# Fitting an antibody to an acidic helix and its neighbouring strands

How can one binder satisfy a cluster of carboxylates, exposed backbone and a nonpolar patch all at once? Charged and polar groups need partners to replace the water they lose, while nonpolar ones need a close fit. This site on a DUF2513 domain-containing protein from Holdemanella presents all three to an antibody Fv.

Target sequence: MKLNQDLVRLLLSAVEASPEPVNLASLDFEGFTRLEIDSHCEELFDRGFIKGEVNKYIGSTDYIAFCLTPEGSAFLESLTTKKLRFLKKLINPILHFVRDVLVQHFANKF

Starting Fv: VH: DVHLQESGPGLVKPSQSLSLTCYVTGYSITNFAELTWIRQFPGNKLEWMGYINYRGRTLYNPSLKNRISITRDTSKNQFFLKLNSVTAEDTASYYCAATINKRYQRTDYWGQGTTLTVSS VL: QIVLTQSPAIMSASPGEKVTLTCSASSTINKYLLYWYQQKPGSSPKLWIYSTSNLASGVPARFSGSGSGTSYSLTISSLEAEDGASYFCHQDYSNPTTFGGGTKLEIK

Here is the predicted structure of the unmutated complex.
């Protein structure tokens, strides 16, 4: 299964942020369907990134997350680092543009 | 009433492969969270060997990764351990186990264990 | 791998005494993935306490568990003769999942 990195980051972050067990089946993320979220939960448990309980019922499944494993935490850290590098690439041209405008402005006053 | 029972050869020669079967009654093996093999050495040390989960995915103890295989047959309601290239250090009691987790409540079912001796 | 150390390896106590068994982890564990097993001679291990403090079905109320981080314990508030067994802690937080070396509790 191919994983959406933003959804994985959101799910792993939700587990890491919670001091108590969290049911991932109760979480919604804008832009993702219940089917996408549930299939990602299944895969994250299966890959050993999350420890907890997968409780199957007629017509529904609960994904009770106790914590991230060390592997899950490392994976989340790698996804967070990639996200920050991407944002720096978007922000740095904006910051350079703003800097260049300010430099030109002050240069023209002198 | 869930019941697990190990079955195997009892004695295996060095360099051969160990094969064990876990017979399960009273519950479908596809409904357990994990189907696990554990061994207990002389001197009572317990070692987790690995599992196969409800999706058929395996996770192994890294110390055994190149020698171990865990499989299942859902039609027979059985799961299996194969351990290759055994030595005297693999002499132990072998247990199969299965886990149910529901609403923060864990239930384990263990077999009685079967002793396996590796000897010339 | 996470090493679980249980000391002492053998402990003796009399009926009616309060007994505390300890389990020390080489690194921090999430307490929901720390378990205790009881094993009597000739029998397989039995799940006794799960997620640090929850008693498994059929376990007497005189047993309790506590702990966090790297330090966990199993306590018997008033020892009974039937409590003589080996007790193992077990962590399922990090692969490989590991067991402690056990404490054999002997009844005087």
């Amino acid at each position: 299964m191919k994983l959406n990195q933003d959804l994985v980051r959101l799910l792993l972050s939700a587990v890491e942020a919670s001091p108590e067990p969290v049911n991932l089946a109760s979480l919604d993320f804008e832009g993702f369907t219940r089917l996408e979220i549930d299939s990602h939960c299944e895969e994250l448990f299966d890959r050993g990134f999350i420890k907890g309980e997968v409780n199957k019922y007629i017509g529904s499944t609960d994904y009770i997350a106790f914590c991230l494993t060390p592997e899950g935490s490392a994976f989340l850290e790698s996804l967070t680092t990639k996200k920050l590098r991407f944002l720096k690439k978007l922000i740095n041209p904006i910051l350079h543009f703003v800097r260049d405008v300010l430099v030109q402005h002050f240069a023209n006053k002198f | 009433d869930v019941h697990l029972q190990e079955s195997g050869p009892g004695l295996v020669k060095p360099s051969q492969s160990l094969s064990l079967t876990c017979y399960v009654t009273g519950y479908s093996i596809t409904n357990f969270a994990e189907l696990t093999w554990i061994r207990q050495f002389p001197g009572n040390k317990l070692e987790w060997m690995g599992y196969i989960n409800y999706r058929g995915r395996t996770l192994y103890n890294p110390s055994l990764k190149n020698r171990i295989s865990i499989t299942r047959d859902t039609s027979k309601n059985q799961f299996f351990l194969k351990l290759n290239s055994v030595t005297a250090e693999d002499t132990a009691s072998y247990y199969c186990a299965a886990t149910i987790n529901k609403r923060y409540q864990r239930t384990d079912y263990w077999g009685q264990g079967t002793t396996l001796t590796v000897s010339s | 791998q996470i090493v679980l150390t249980q000391s002492p390896a053998i402990m003796s106590a009399s009926p009616g005494e309060k007994v505390t068994l300890t389990c020390s982890a080489s690194s921090t564990i999430n307490k929901y993935l720390l378990y205790w097993y009881q094993q009597k001679p000739g029998s397989s291990p039995k799940l006794w306490i799960y997620s640090t403090s929850n008693l498994a079905s059929g376990v007497p109320a005189r047993f309790s568990g506590s702990g966090s981080g790297t330090s966990y314990s199993l306590t018997i508030s008033s020892l009974e003769a039937e409590d003589g067994a080996s007790y193992f802690c077990h962590q399922d937080y990090s692969n490989p999942t590991t067991f402690g070396g056990g404490t054999k509790l002997e009844i005087k």

Every structure and effect on binding here is computed rather than measured. Binder residues carry H: for the heavy chain or L: for the light, and target residues have no prefix. Numbering runs sequentially along each chain. Each design is made from the best one so far, called the parent, and compared with it.

## 1. H:R55N, H:N101T, H:Q105Y and L:S94D

Would these four mutations hurt how the binder sticks to the target? Yes, they are predicted to hurt badly.

In the parent, H:R55 forms salt bridges with E43 and D46 on the acidic helix. H:N101 rests against E53, H:Q105 grazes it, and L:S94 sits against P70. The variant cannot be placed reliably on the target, so its contacts are unknown and no single mutation takes the blame.

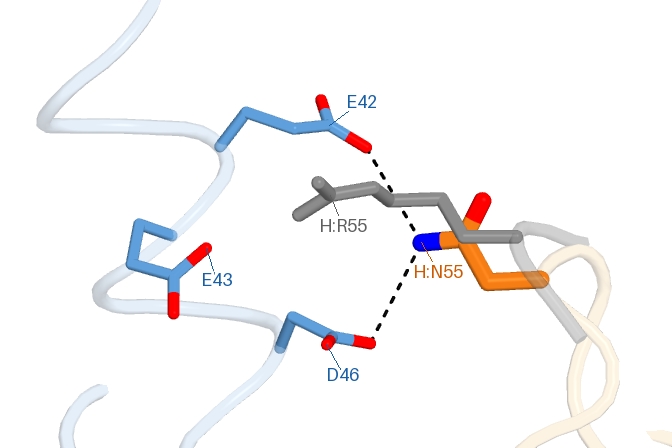
H:R55N is shown near E42, E43 and D46, with the old side chain gray, the new one orange and target residues blue. The close-ups each come from a single predicted structure, whose polar contacts are dashed; the text follows the consensus of the predictions, so the two can differ.

## 2. H:Y54H and H:R55S

Is this pair expected to increase affinity? No, little change is expected, and the parent stays.

Histidine at H:54 keeps the tyrosine's hydrogen bond to E42 and its contact with K56, but loses V54. Serine at H:55 trades the arginine's salt bridges for a hydrogen bond to D46. Smaller polar groups apparently suffice here, at least in combination.

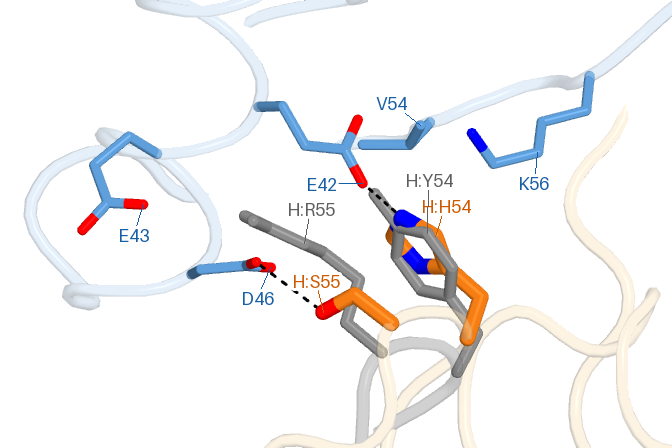
H:Y54H and H:R55S are shown with E42, E43, D46, V54 and K56.

## 3. H:R55Q and L:D92E

With these two mutations, does the binder become less sticky? Yes, it is predicted to be far less sticky.

Glutamine removes a positive charge facing E43 and D46. Glutamate keeps the charge that pairs L:D92 with K51 but carries it one carbon farther out. No dependable complex emerges. Since design 2 tolerates losing H:R55, the loss of that charge seems an incomplete explanation.

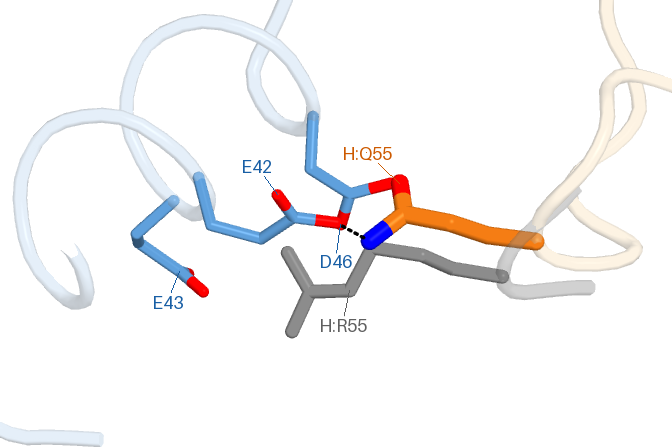
H:R55Q is shown with E42, E43 and D46.

## 4. L:Y32F and L:Y93Q

Could replacing these tyrosines cost the binder some grip? Yes, the modelled grip loosens sharply.

L:Y32 lies against P21 and F66 and hydrogen bonds to E20, using a hydroxyl that phenylalanine lacks. L:Y93 covers C67 and P70, a nonpolar surface that probably suits a ring better than an amide. With the variant's placement uncertain, either loss could matter.

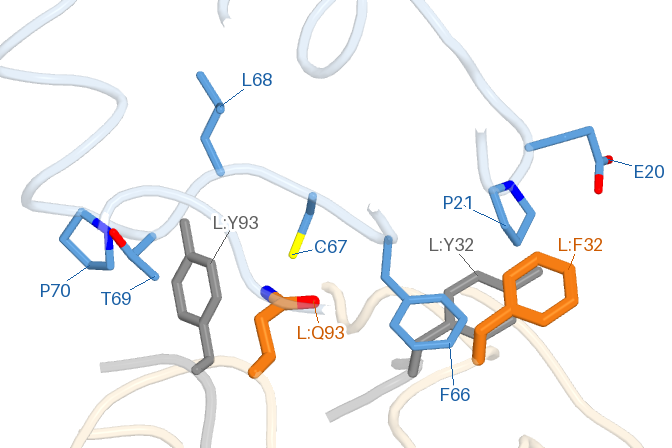
L:Y93Q and L:Y32F appear with target residues including E20, P21, F66, C67 and P70.

## 5. H:N101D and L:L33N

These mutations would impair recognition of the target: true? True, predicted recognition is severely impaired.

Aspartate at H:101 puts a negative charge where asparagine meets E53, inviting repulsion. Asparagine at L:33 replaces a leucine nestled against K51 and F66 with a polar group. Both are plausible costs, though there is no trustworthy structure to check them against.

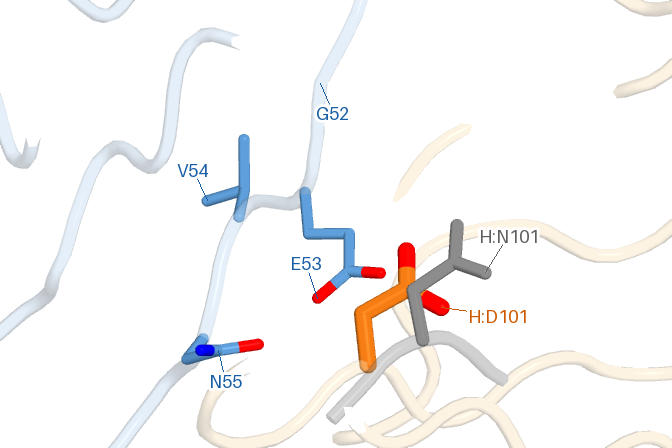
H:N101D is shown with G52, E53, V54 and N55.

## 6. L:N30F and L:D92F

Would two new phenylalanines hurt binding? Yes, a large loss is predicted.

The parent's L:N30 touches C67, and L:D92 pairs with K51. The rings add bulk at both positions and remove the lysine's charged partner. Crowding or lost polarity may be responsible, but the variant finds no convincing position on the target.

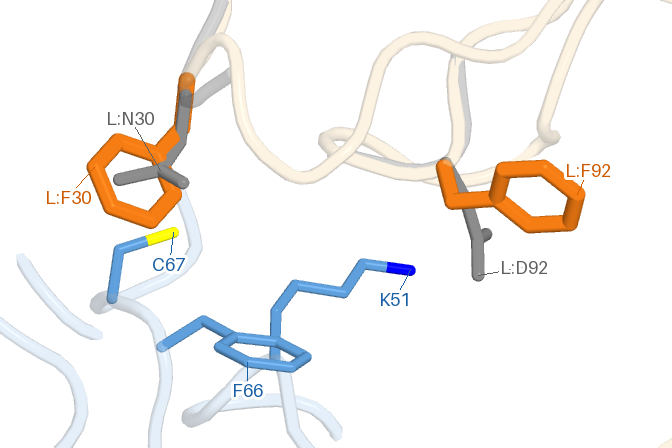
L:N30F and L:D92F are shown with K51, F66 and C67.

## 7. L:D92N and L:N95P

Are these mutations expected to raise affinity? No, a steep decrease is expected.

Asparagine keeps the shape of L:D92 without the charge that attracts K51. L:N95 only brushes E71, but proline there restricts the backbone and could reshape the light chain's third binding loop. The modelled complex is too uncertain to separate these possibilities.

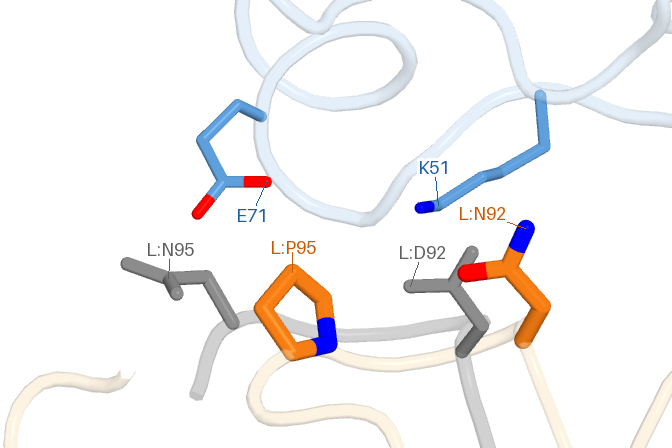
L:D92N and L:N95P are shown with K51 and E71.

## 8. H:N53S and L:Y93T

Does the binder become less sticky with these smaller side chains? Yes, much less, according to the prediction.

H:N53 hydrogen bonds to D46, which serine may be too short to reach. Threonine offers C67 and P70 much less surface than L:Y93 does. Both ideas rest on the parent's contacts, since the variant's cannot be assigned.

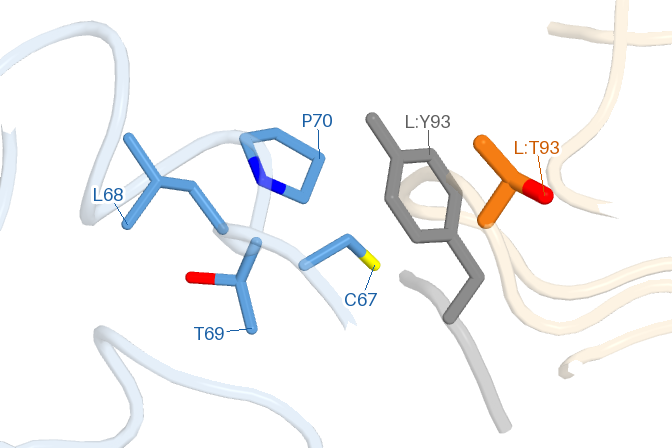
L:Y93T is shown with C67, L68, T69 and P70.

## 9. H:Y54W, H:R57K, L:L33D and L:D92Y

Could this set weaken the binder's grip? Yes, the computed grip loosens greatly, and the starting Fv remains the parent.

Tryptophan removes the hydroxyl that H:Y54 offers E42, and lysine alters the group bridging H:R57 to E43 and D46. In the light chain, a carboxylate replaces the leucine beside F66, while K51 loses its aspartate partner. No reliable arrangement emerges to show which matters most.

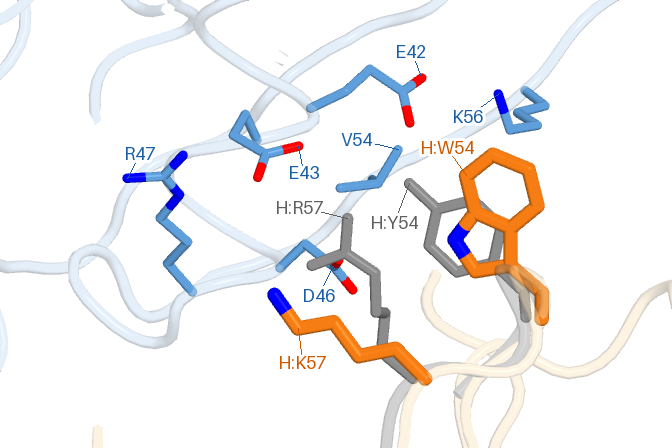
H:Y54W and H:R57K, laid onto the parent's pose, appear with E42, E43, D46, R47, V54 and K56.

## 10. H:N53R and H:Y104G

Is it true that this pair would impair recognition? No, predicted recognition improves greatly, and this design becomes the parent.

Arginine at H:53 turns a hydrogen bond with D46 into a salt bridge and lies against F45 and D46. H:R57 gives up its own bridge to D46 and sits near the like-charged R47. Glycine at H:104 loses the tyrosine's contact with I64 but keeps the backbone hydrogen bond to E53.

A long, positive side chain suits an acidic helix, although removing the ring at H:104 may also contribute.

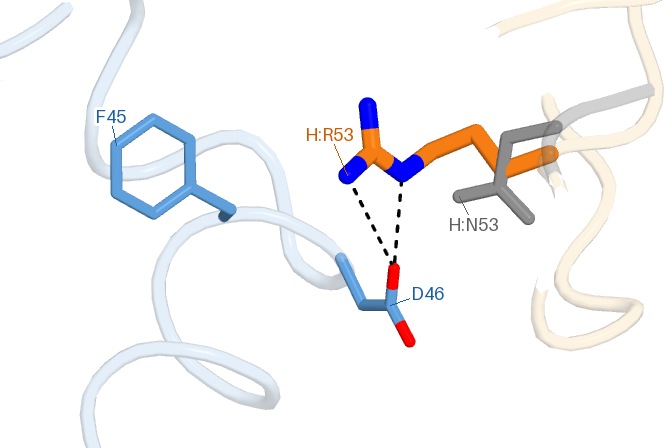
H:N53R is shown with F45 and D46.

## 11. H:L59Y and H:K102R

Would these mutations hurt how the binder sticks? No, they are predicted to have no real effect, so neither is kept.

H:L59 has no lasting target contact, whereas tyrosine leans on R47 and hydrogen bonds to the backbone of D46 and R47. Either side chain at H:102 merely skims N55. H:R57 regains its bridge to D46 as H:R55 loses its own, so gains and losses may cancel.

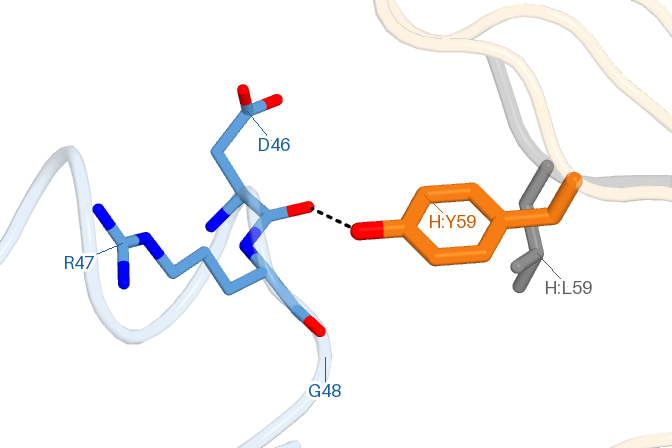
H:L59Y is shown with D46, R47 and G48.

## 12. H:R53S and H:R55N

Should we expect higher affinity from this pair? No, a large decrease is expected.

Both arginines form salt bridges with D46, and H:R55 also reaches E43. With short, neutral replacements, the binder has no well-defined placement. Design 2 makes H:R53 the likelier major loss, though it tests a different residue at H:55 in a different parent.

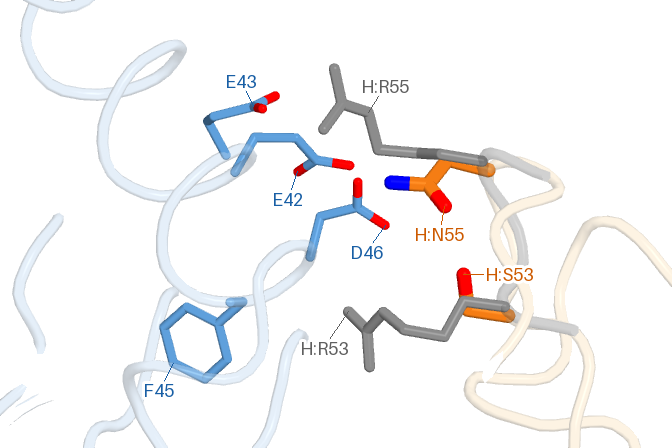
H:R55N and H:R53S are shown with E42, E43, F45 and D46.

## 13. H:K102Q and L:Y93D

Is this variant less sticky toward the target? Yes, it is modelled as far less sticky.

Glutamine at H:102 grazes N55 just as lysine does. Aspartate at L:93 gives up the ring's close fit over C67 and P70, leaving only faint contact with K51 and C67. Across the interface, H:R53 loses its hold on F45 and D46, suggesting that a local mismatch can shift how the whole Fv sits.

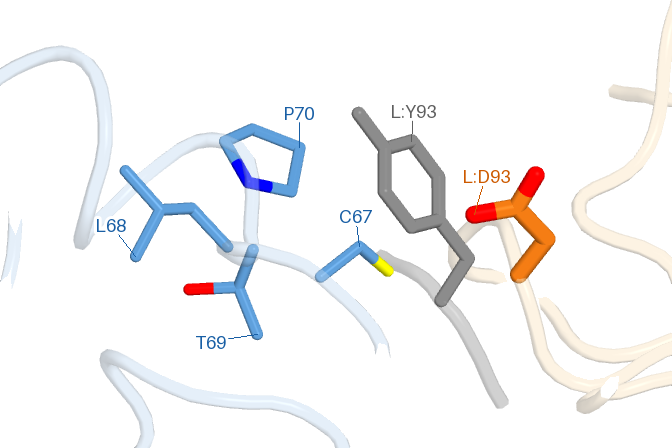
L:Y93D is shown with C67, L68, T69 and P70.

## 14. H:L59Y, H:N101R, H:R103F and L:S94A

Could these four mutations cost some grip? No, the predicted grip tightens, and all four pass into the new parent.

H:R103 hardly reaches N55, whereas phenylalanine settles against N55 and Y57 and makes a backbone hydrogen bond to E53. H:Y59 again engages the backbone of D46 and R47, and H:R57 again gains a bridge to D46 as H:R55 loses one. Arginine at H:101 meets E53 more loosely than asparagine, while alanine at L:94 keeps the contact with P70.

The ring beside Y57 is an appealing explanation, since H:L59Y brings no net gain in design 11, but it is never tested alone.

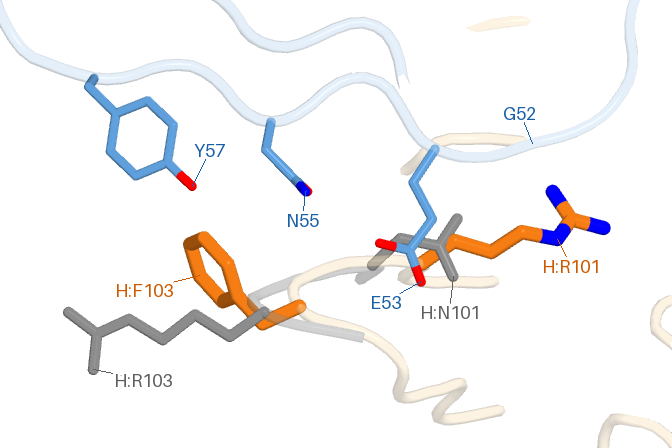
H:R103F and H:N101R are shown with G52, E53, N55 and Y57.

## 15. H:Y51S, H:F103Y, L:Y93K and L:N95M

This combination would impair recognition: true? True, the computed impairment is large.

Serine at H:51 loses the tyrosine's hydrogen bond to K51. Tyrosine at H:103 keeps Y57 but loses N55 and the backbone bond to E53. Lysine at L:93 only skims the surface around C67 and leaves P70, while methionine at L:95 drops a faint contact with E71. Losing the L:93 ring fits the earlier setbacks, though it is one of several costs here.

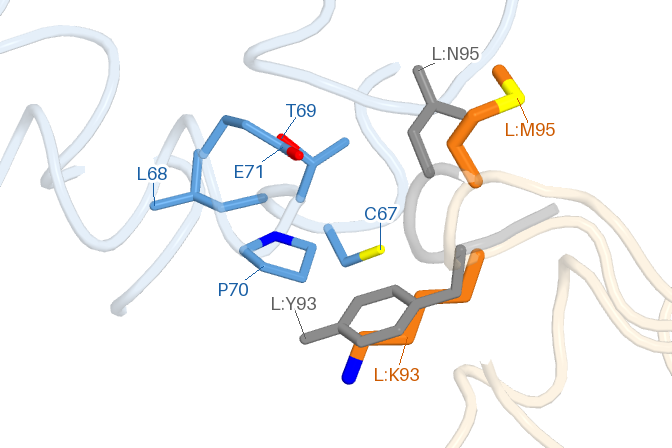
L:Y93K and L:N95M are shown with C67, L68, T69, P70 and E71.

## 16. H:Q105K and L:T97E

Would adding these charges hurt binding? No, it is actually predicted to help, and both mutations join the parent.

Lysine at H:105 only brushes E53, like the glutamine before it, and neither residue at L:97 holds a target contact. Elsewhere, H:Y54 settles against E42, while salt bridges from H:R55 to E42 and from L:D92 to K51 disappear. These contacts do not explain the gain.

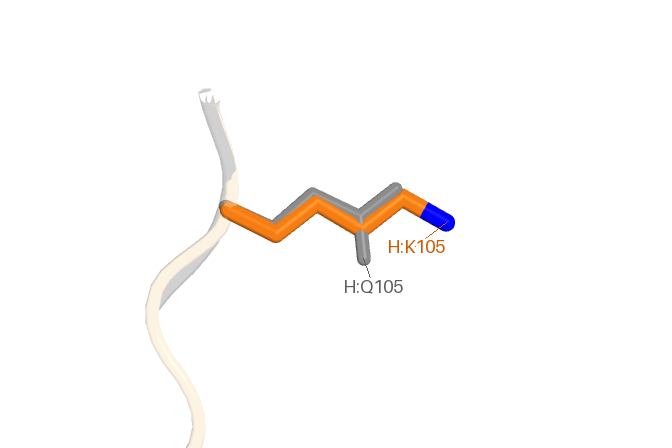
H:Q105K is shown with no target residue close enough to draw.

## 17. H:Y54R and H:G104V

Is this pair expected to increase affinity? No, a large drop is expected, and the parent stays.

Arginine at H:54 turns the hydrogen bond with E42 into a salt bridge, but brings its charge close to the positive K56. Valine at H:104 keeps the backbone bond to E53 and adds contact with F66. Meanwhile, H:R53 loses its bridge to D46 and ends up near K51. That loss and the like-charge encounters plausibly outweigh the new contacts.

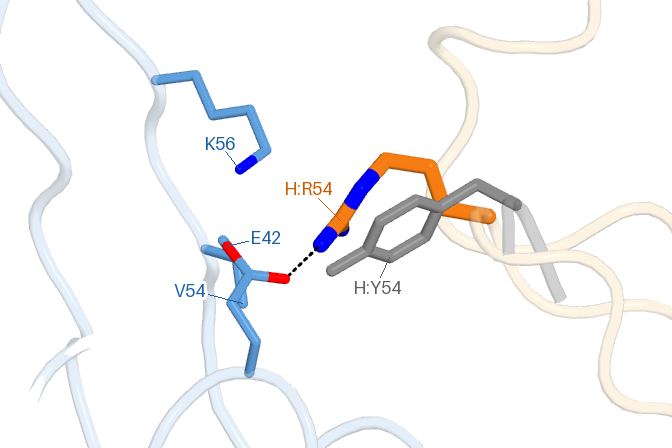
H:Y54R is shown with E42, V54 and K56.

## What this target wants from a binder

Design 16 is the best overall, with predicted binding far better than the start. It carries H:N53R, H:L59Y, H:N101R, H:R103F, H:Y104G, H:Q105K, L:S94A and L:T97E.

Final Fv: VH: DVHLQESGPGLVKPSQSLSLTCYVTGYSITNFAELTWIRQFPGNKLEWMGYIRYRGRTYYNPSLKNRISITRDTSKNQFFLKLNSVTAEDTASYYCAATIRKFGKRTDYWGQGTTLTVSS VL: QIVLTQSPAIMSASPGEKVTLTCSASSTINKYLLYWYQQKPGSSPKLWIYSTSNLASGVPARFSGSGSGTSYSLTISSLEAEDGASYFCHQDYANPETFGGGTKLEIK

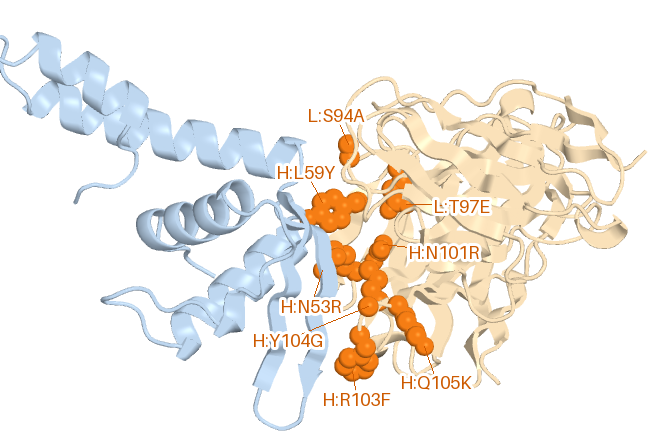
The final complex shows the target in pale blue and the binder in pale orange, with side chains that differ from the start as orange spheres.

At the acidic helix, the predictions favor well-placed arginines: H:R53 on D46, H:R55 on E43 and H:R57 on both. Neutral hydrogen bonders complete the set, with H:Y54 on E42 and H:Y59 on the backbone of D46 and R47. Histidine at H:54 with serine at H:55 is tolerated in the starting Fv.

Along the strand, they favor backbone hydrogen bonds to E53 from H:103 and H:104, with phenylalanine against N55 and Y57 and glycine next door. In the light chain, they favor tyrosines over the nonpolar surface, L:Y32 on P21 and F66 and L:Y93 on C67 and P70, flanked by the small L:N30 and L:A94. L:L33 and L:D92 attend to K51. Every design replacing that aspartate fares poorly, although the final one holds K51 through a backbone hydrogen bond and lacks the salt bridge.

The predictions argue against charged or smaller polar replacements for L:Y93, a positive charge beside K56, and changes that pull H:R53 off D46. Because every design changes several residues, these preferences are inferred from combinations.